# Shaping a minibinder against a Leptospiraceae ATPase domain protein

The binder covers a largely hydrophobic surface made of two helices, the loop between them and the neighboring strands, with charged side chains at its rim. This surface belongs to a histidine kinase/HSP90-like ATPase domain-containing protein from Leptospiraceae, and the sequence used may be just one domain of it. All structures here are models, and every effect on binding is predicted from them rather than measured.

Target sequence: MSFSLGEIQARIRELLANGLTGNSQDFHAWIRMDTLRKFREEPMFSPDWVPKVLDELVTSGEAAKSKLDPREYTLSSESSLRKKTSKTEEYLLLGRTEFQPMQYVRSRMESFLRGNGIDEDMIVDLTIGSIEAVENAVKYGDGGNVEVAYSIEKNGIFKIRLVNNLRELNIEEDIERGKFSSTATLMRGMMVMQKLFDKMDLEILEDKRQALFMAEKILPK

Starting binder: MTKFEELLDLIQAGDAKKLIKFLKENPKEYGVAQYIFILGGSDDEETNKKGLKLAQKVLKWRREQR

Modelled complex:
Amino acid sequence: MSFSLGEIQARIRELLANGLTGNSQDFHAWIRMDTLRKFREEPMFSPDWVPKVLDELVTSGEAAKSKLDPREYTLSSESSLRKKTSKTEEYLLLGRTEFQPMQYVRSRMESFLRGNGIDEDMIVDLTIGSIEAVENAVKYGDGGNVEVAYSIEKNGIFKIRLVNNLRELNIEEDIERGKFSSTATLMRGMMVMQKLFDKMDLEILEDKRQALFMAEKILPK
Amino acid sequence: MTKFEELLDLIQAGDAKKLIKFLKENPKEYGVAQYIFILGGSDDEETNKKGLKLAQKVLKWRREQR
């Protein structure tokens, strides 16, 4: 699917407006992800256009480079692209590491929480816990859609919900053979999330082969 | 505390009798438990051996119920 430079400019502006922060490779991966998810096709455009457009936006004052990593681009605090703050956010990803899903959720969630006036220490805790859950959805999912939804409720509770399809597993056969995934640190990650969230739940929807993760955190006043 | 959080605590404790009692009382949690057993590995080999033994006891119990 061929894109013009103008279409790449529009897509990068939209990603920044949604609060995404990343290097040029991250923005390229996110353009690829959105195209594959929406059209089931790879985009065709010059890879050099992504850093060029990002640098132009920095020069114009619509984007800024991160102090911690000068290769990362974020929406400028004074950008006209900035969207109004919302109490809820919902989007779809592809659950494959090549599309940088952890950085996608981390940056978008940090922007959402910061826009809602959540203090930085709480933002760190919520993003650590939420990224652990996203990592599980990527690592143990089928590489398809990951539904991400989170909100700040009127009663001061942060909620997050993830839905992903499960990859096919031979659970009983693997248990009988003594197969244990030493690279799958699900239990350790669950213990981390248990410390960071006030409430969490995981359901396996066997008829749909889906995992549903839910967590809550009571926000300080 | 959610039923999932209770399940995690029981799996971490490693007591097969308590876990099986919990699964009898909460049958929807069986699928979640099996998922955790397969994917809940650790870099500690001794912990993984204990987890595998627990998983095999639960599977044996489940098959005997059928």

Residues numbered up to 66 belong to the binder, and those above 100 to the target. Each variant is built on the best design so far, called the reference, and compared with it.

## T2W, G31D and Y35I

Binder T2 hydrogen-bonds to the backbone of target M200, G31 grazes I204 and E206, and Y35 packs against L166, L202 and I204. Scored against the target, the variant shows a predicted loss in affinity. W2 finds no steady contact, D31 rests on I204, and I35 trades L166 and L202 for I171. Losing a hydrogen bond and an aromatic ring may both contribute.

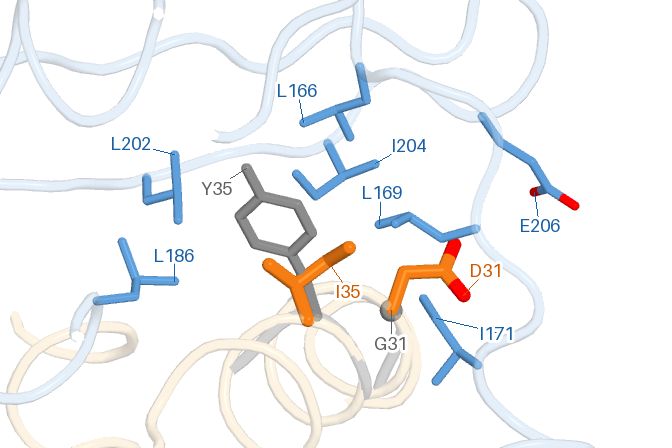
Y35I and G31D near target L166, L202, I204 and E206, with old side chains gray, new ones orange and target residues blue. Dashes in these pictures mark polar contacts in a single prediction; the discussion ignores those that don't recur across predictions.

## F4H, L8Y, Y35V and F37H

In the binder, F4 and L8 share target M190, Y35 covers L202 and I204, and F37 lies on I175. Against the reference, the variant's computed binding is judged far worse. The model cannot place it with confidence, so its contacts are unknown. Shrinking or adding polarity to four packing residues at once probably removes too much hydrophobic support.

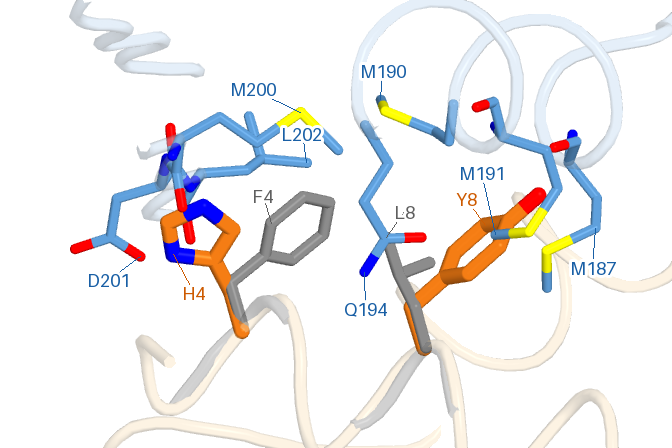
F4H and L8Y, overlaid on the reference pose, near target M187, M190, M200 and L202.

## Q34N, L39P and R63K

Binder Q34 touches target I171, L39 packs against Y140 and L186, and R63 forms salt bridges with E172 and E176. Predicted binding is essentially unaffected. N34 keeps I171, P39 moves to F180, and K63 holds E176 while binder R66 takes over E172. The exchanges appear to balance, and the starting design remains the reference.

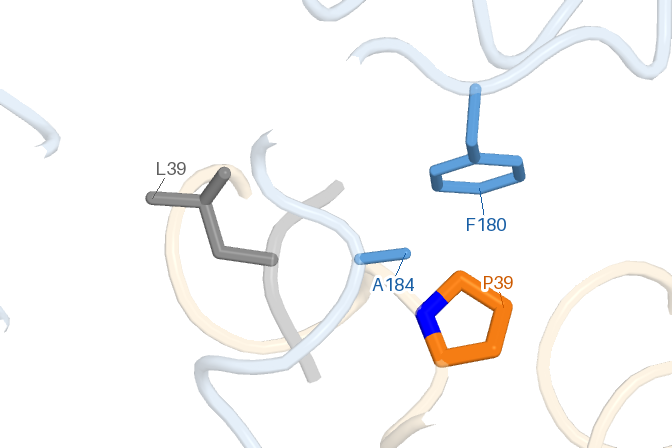
L39P near target F180 and A184, with the old binder overlaid on the new pose.

## G31K, K49R, G51E and R63K

Binder G31 skims target I204 and E206, K49 has no steady partner, G51 brushes F180, and R63 pairs with E172 and E176. Introducing these mutations increases the predicted affinity, and all four pass into the new reference.

K31 packs against I204 and E206, where a long, positively charged side chain plausibly suits a hydrophobic residue beside an acidic one. K63 and R66 again divide the two glutamates between them, while R49 and E51 make little contact. K31 is a likely contributor, although its effect is not isolated.

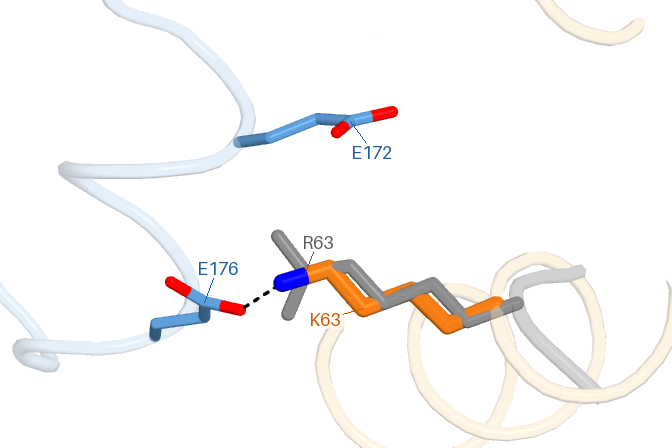
R63K beside target E172 and E176.

## Y30I, A33Y and L39P

Binder Y30 only grazes target E172, and A33 makes no steady contact. L39 packs against Y140, L169 and L186, with a backbone hydrogen bond to L186. The variant shows a gain in predicted affinity and becomes the reference, carrying all three mutations forward.

Neither I30 nor Y33 holds the target, and P39 now rests on I175. The surroundings change more: binder Y35 sits in a pocket lined by target Y140, L166, L186, L202, I204 and A211, the I36 backbone bonds to T185, L186 and M187, and D9 and Q12 hydrogen-bond to Q194. Proline restricts the backbone and may favor this arrangement. An earlier variant containing L39P gained nothing, however, so any benefit seems to depend on context.

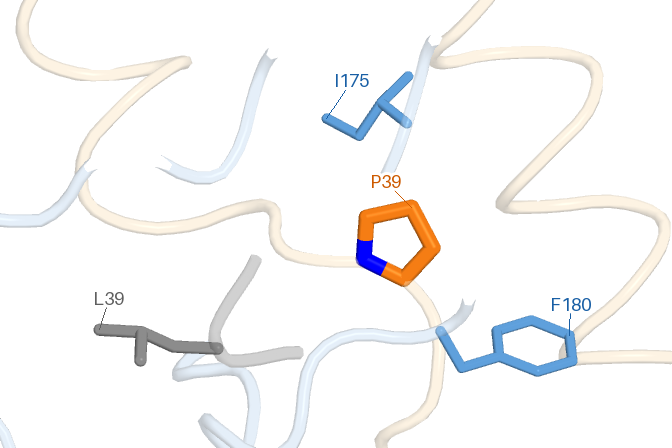
L39P near target I175 and F180, with the old binder overlaid on the new pose.

## K31S, Y35I, I36K and R49K

Binder K31 lies on target I204 and E206, Y35 fills its pocket and hydrogen-bonds to N164, I36 grips the T185–M187 backbone, and R49 brushes F180. Modelled binding is judged far worse than that of the reference. S31 gains a hydrogen bond to E206, but I35 reaches only L166 and I204, and K36 loses the backbone bonds. Isoleucine is probably too short for the pocket, and lysine brings a charge among leucines.

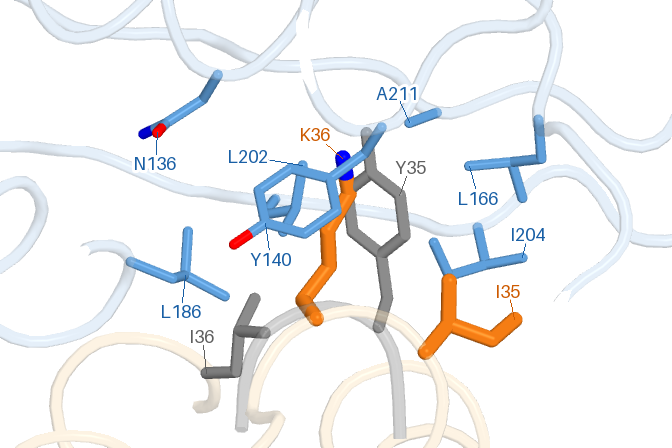
Y35I and I36K among target Y140, L166, L186, L202 and I204.

## P39K, G40N and L59S

Binder P39 rests on target I175, G40 grazes F180, and L59 packs across E172, I175 and E176. Predicted binding suffers badly. K39 shifts to F180 and N40 hydrogen-bonds to Y140, but S59 scarcely reaches the target helix, and I38 loses its backbone bond to T185. A rearranged loop and a smaller side chain at 59 could each be costly.

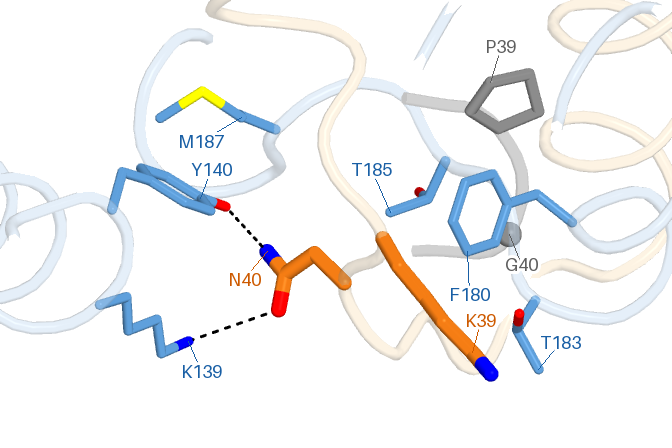
G40N and P39K near target Y140, F180 and T185, with the old binder overlaid on the new pose.

## Y35K, F37N, S42A and Q56M

Binder Y35 occupies the pocket, F37 lies on target M187, S42 brushes R188, and Q56 hydrogen-bonds to the I175 backbone. Introducing these mutations sharply decreases the predicted affinity. No reliable pose emerges. Burying a lysine in the tyrosine's hydrophobic pocket would be unfavorable, and methionine cannot replace glutamine as a hydrogen-bond donor.

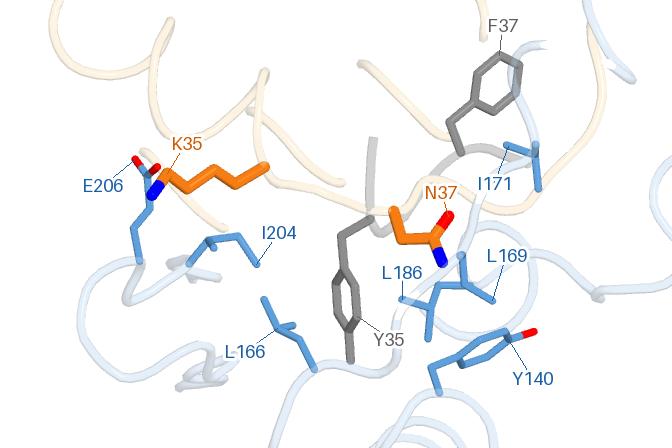
Y35K and F37N, overlaid on the reference pose, near target Y140, L166, L186 and I204.

## V32L, I38F and L59I

Binder V32 touches target L202, I38 packs against I171, T183 and T185, and L59 spans E172, I175 and E176. The variant shows a large predicted loss in affinity. L32 adds I204, I59 keeps the same partners, and F38 turns toward Y140, L169 and A184, giving up the backbone bond to T185. The bulkier ring may disturb the loop's fit despite its extra hydrophobic surface.

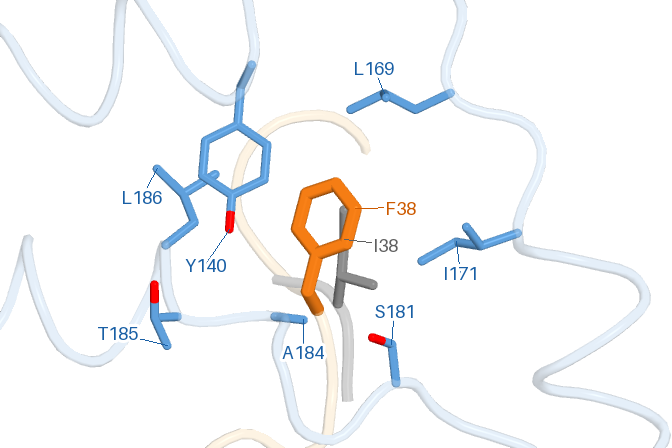
I38F among target Y140, L169, I171, A184 and T185.

## K31G, Q34Y, Y35E and K63E

Binder K31 covers target I204 and E206, Q34 grazes E172, Y35 fills the pocket, and K63 pairs with E176. Computed binding is judged much worse than that of the reference. G31 and Y34 make only glancing contact, E35 retains just L166 and I204, and E63 faces the like charge of E176. Repulsion and an acid in a hydrophobic pocket are both likely penalties.

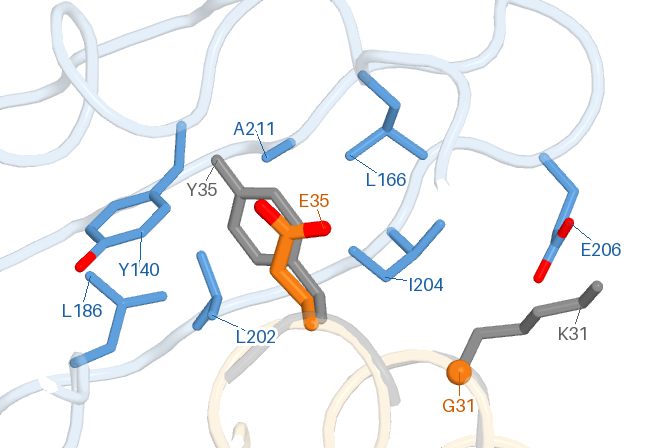
Y35E and K31G near target Y140, L166, L202, I204 and E206.

## E5F, I11M, F37Q and P39L

Binder E5 hydrogen-bonds to the backbone of target M200, I11 and F37 pack against M187, and P39 touches I175. With these mutations, predicted binding suffers greatly. F5 packs against Q194 and M200 but cannot make the hydrogen bond, M11 and Q37 contact the target only lightly, and L39 returns to Y140 and L186. The new packing apparently fails to repay the lost bond and the looser hold on M187.

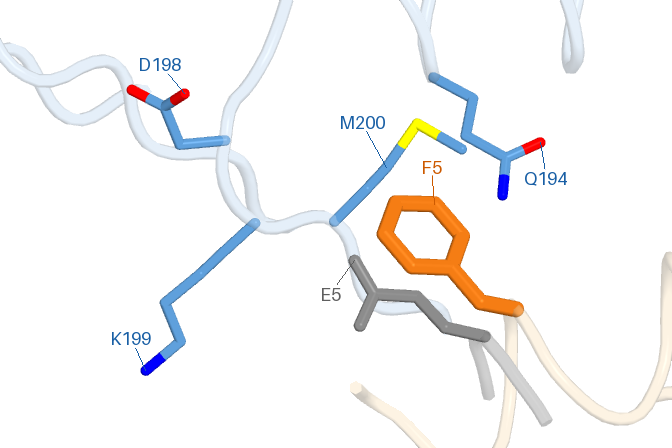
E5F beside target Q194, K199 and M200.

## L8I, N48K and A55N

Binder L8 packs against target M187, M190 and Q194, N48 against F180, and A55 against I175. Introducing these mutations greatly lowers the predicted affinity. I8 keeps the same partners, whereas K48 and N55 have no steady contact. The binder's fourth helix may need compact side chains at these positions to sit close to the target.

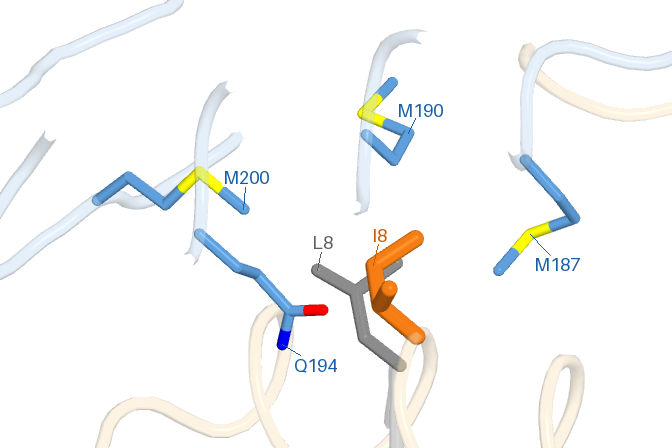
L8I among target M187, M190, Q194 and M200.

## I36W, G40V, Q56W and R62H

Binder I36 bonds to the target's T185–M187 backbone, G40 skims F180, Q56 bonds to the I175 backbone, and R62 pairs with E172. The predicted result is a large loss in affinity. The pose shifts as W36 reaches N136, Y140, M190 and L202 and V40 meets Y140 and L186. The hydrogen bonds at 36 and 56 and the salt bridge at 62 all disappear, suggesting that added bulk displaces a precise fit.

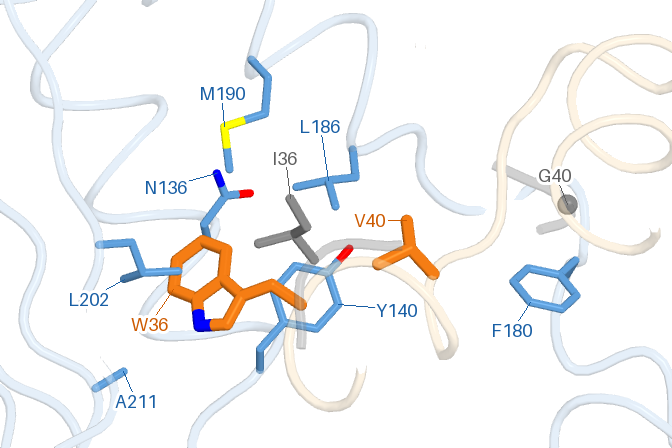
I36W and G40V near target N136, Y140, L186, M190 and L202.

## D9L, S42E, L59I and R62E

Binder D9 hydrogen-bonds to target Q194, S42 brushes R188, L59 spans E172, I175 and E176, and R62 pairs with E172. Modelled binding is judged far poorer than that of the reference. L9 loses the bond, I59 keeps only E172, E62 has no steady partner, and E42 approaches target E135. The added negative charges probably suit these acidic surroundings poorly.

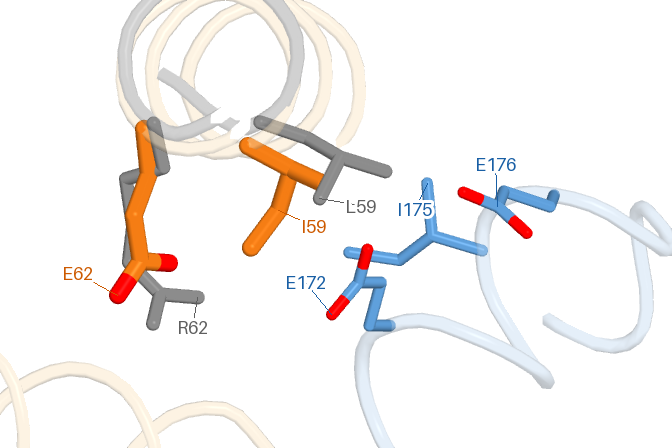
L59I and R62E opposite target E172, I175 and E176.

## F4Y, D9S, T47E and K63R

Binder F4 packs against target M190 and the M200–L202 strand, D9 bonds to Q194, T47 grazes R188, and K63 pairs with E176. Predicted binding suffers severely. Y4 loses M190, S9 and E47 make no steady contact, and R63 keeps the salt bridge. The extra hydroxyl at 4 may fit badly beside methionine, but the local changes do not clearly explain so large an effect.

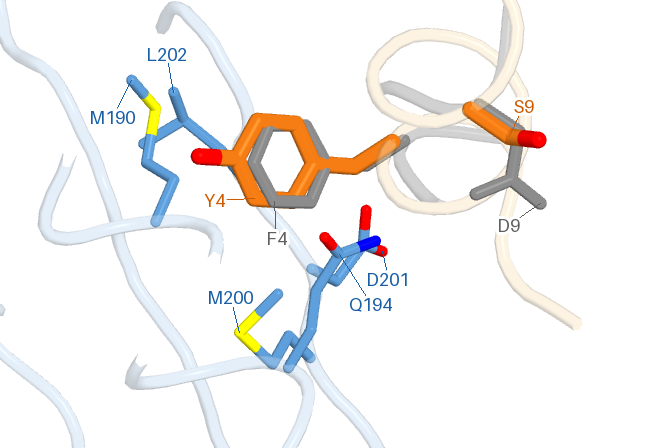
F4Y and D9S near target M190, Q194, M200 and L202.

## I36N, F37Y and G41Y

Binder I36 and F37 both pack against target M187, I36 also bonds to the T185–M187 backbone, and G41 skims T185 and R188. Introducing these mutations decreases the predicted affinity by a wide margin. N36 retains only packing on L186, Y37 moves to I171 and I175, and Y41 touches S182 and forms a backbone bond with A184. That new bond seems a poor exchange for those lost at 36.

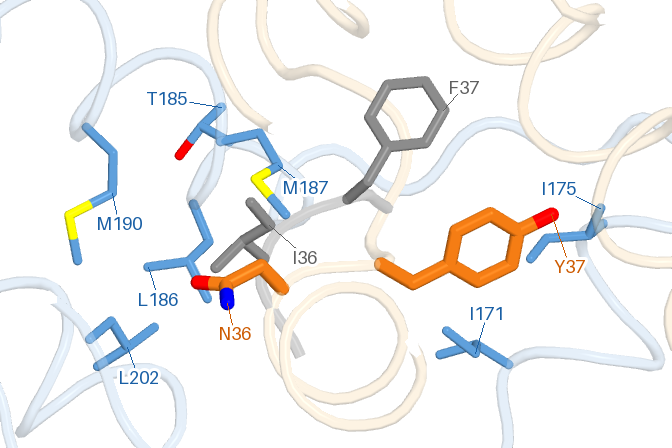
I36N and F37Y near target I171, I175, L186 and M187.

## Q34N, F37N, R49K and E51G

Binder Q34 and R49 lightly touch target E172 and F180 respectively, F37 packs against M187, and E51 forms a salt bridge with R188. The variant shows a predicted loss in affinity. N34 and N37 make only glancing contacts, and K49 and G51 have no steady ones. Losing the ring and the salt bridge may be responsible, and glycine can also destabilize a helix.

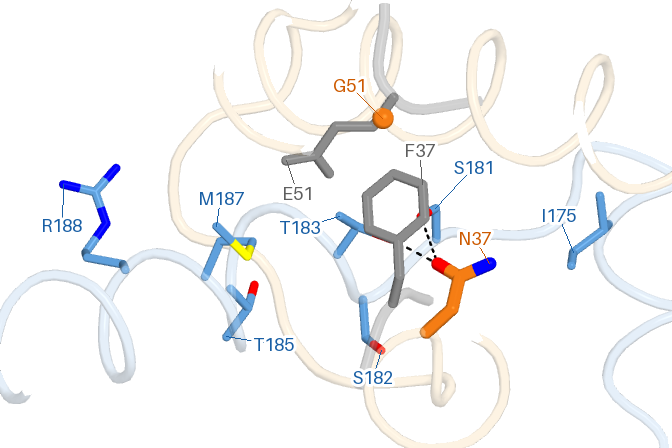
F37N and E51G near target I175, T185, M187 and R188.

## What this target wants from a binder

The best design carries Y30I, G31K, A33Y, L39P, K49R, G51E and R63K. Its interface is modelled with confidence, and it is predicted to bind far better than the starting design.

Final binder: MTKFEELLDLIQAGDAKKLIKFLKENPKEIKVYQYIFIPGGSDDEETNRKELKLAQKVLKWRKEQR

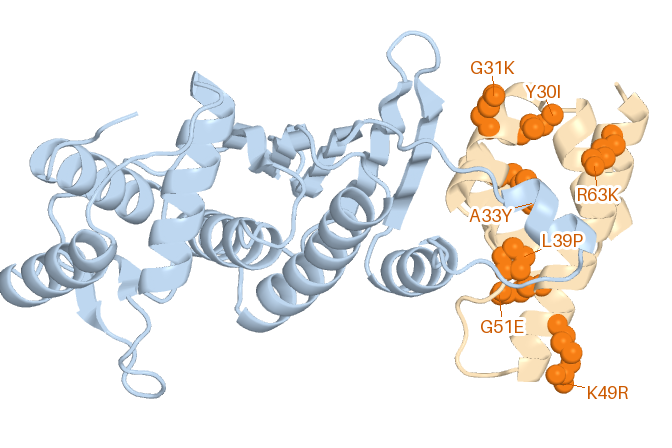
The final complex, with the target pale blue, the binder pale orange and side chains that differ from the start as orange spheres.

Because mutations came in groups, the role of each position is an inference. At the center, the predictions favor tyrosine at binder position 35, filling the pocket around target L166, L186 and L202 and bonding to N164. Next to it they favor I36, F37 and I38, hydrophobic residues that hold the binder against target T185–M187, followed by P39 and small glycines.

On one flank, they favor hydrophobic F4 and L8 against target M190, with polar T2 and E5 bonding to the M200 backbone and D9 and Q12 to Q194. On the other, they favor compact A55, hydrogen-bonding Q56 and hydrophobic L59 around target I175. At the rim, they favor positive side chains at 31, 62, 63 and 66 near target E206, E172 and E176, and a glutamate at 51 for R188.

The predictions disfavor small or charged residues at 35, polar substitutes at 36 and 37, larger rings at 36 and 38, acids facing the target's glutamates, and hydrophobic bulk gained at the expense of hydrogen bonds to the target's backbone.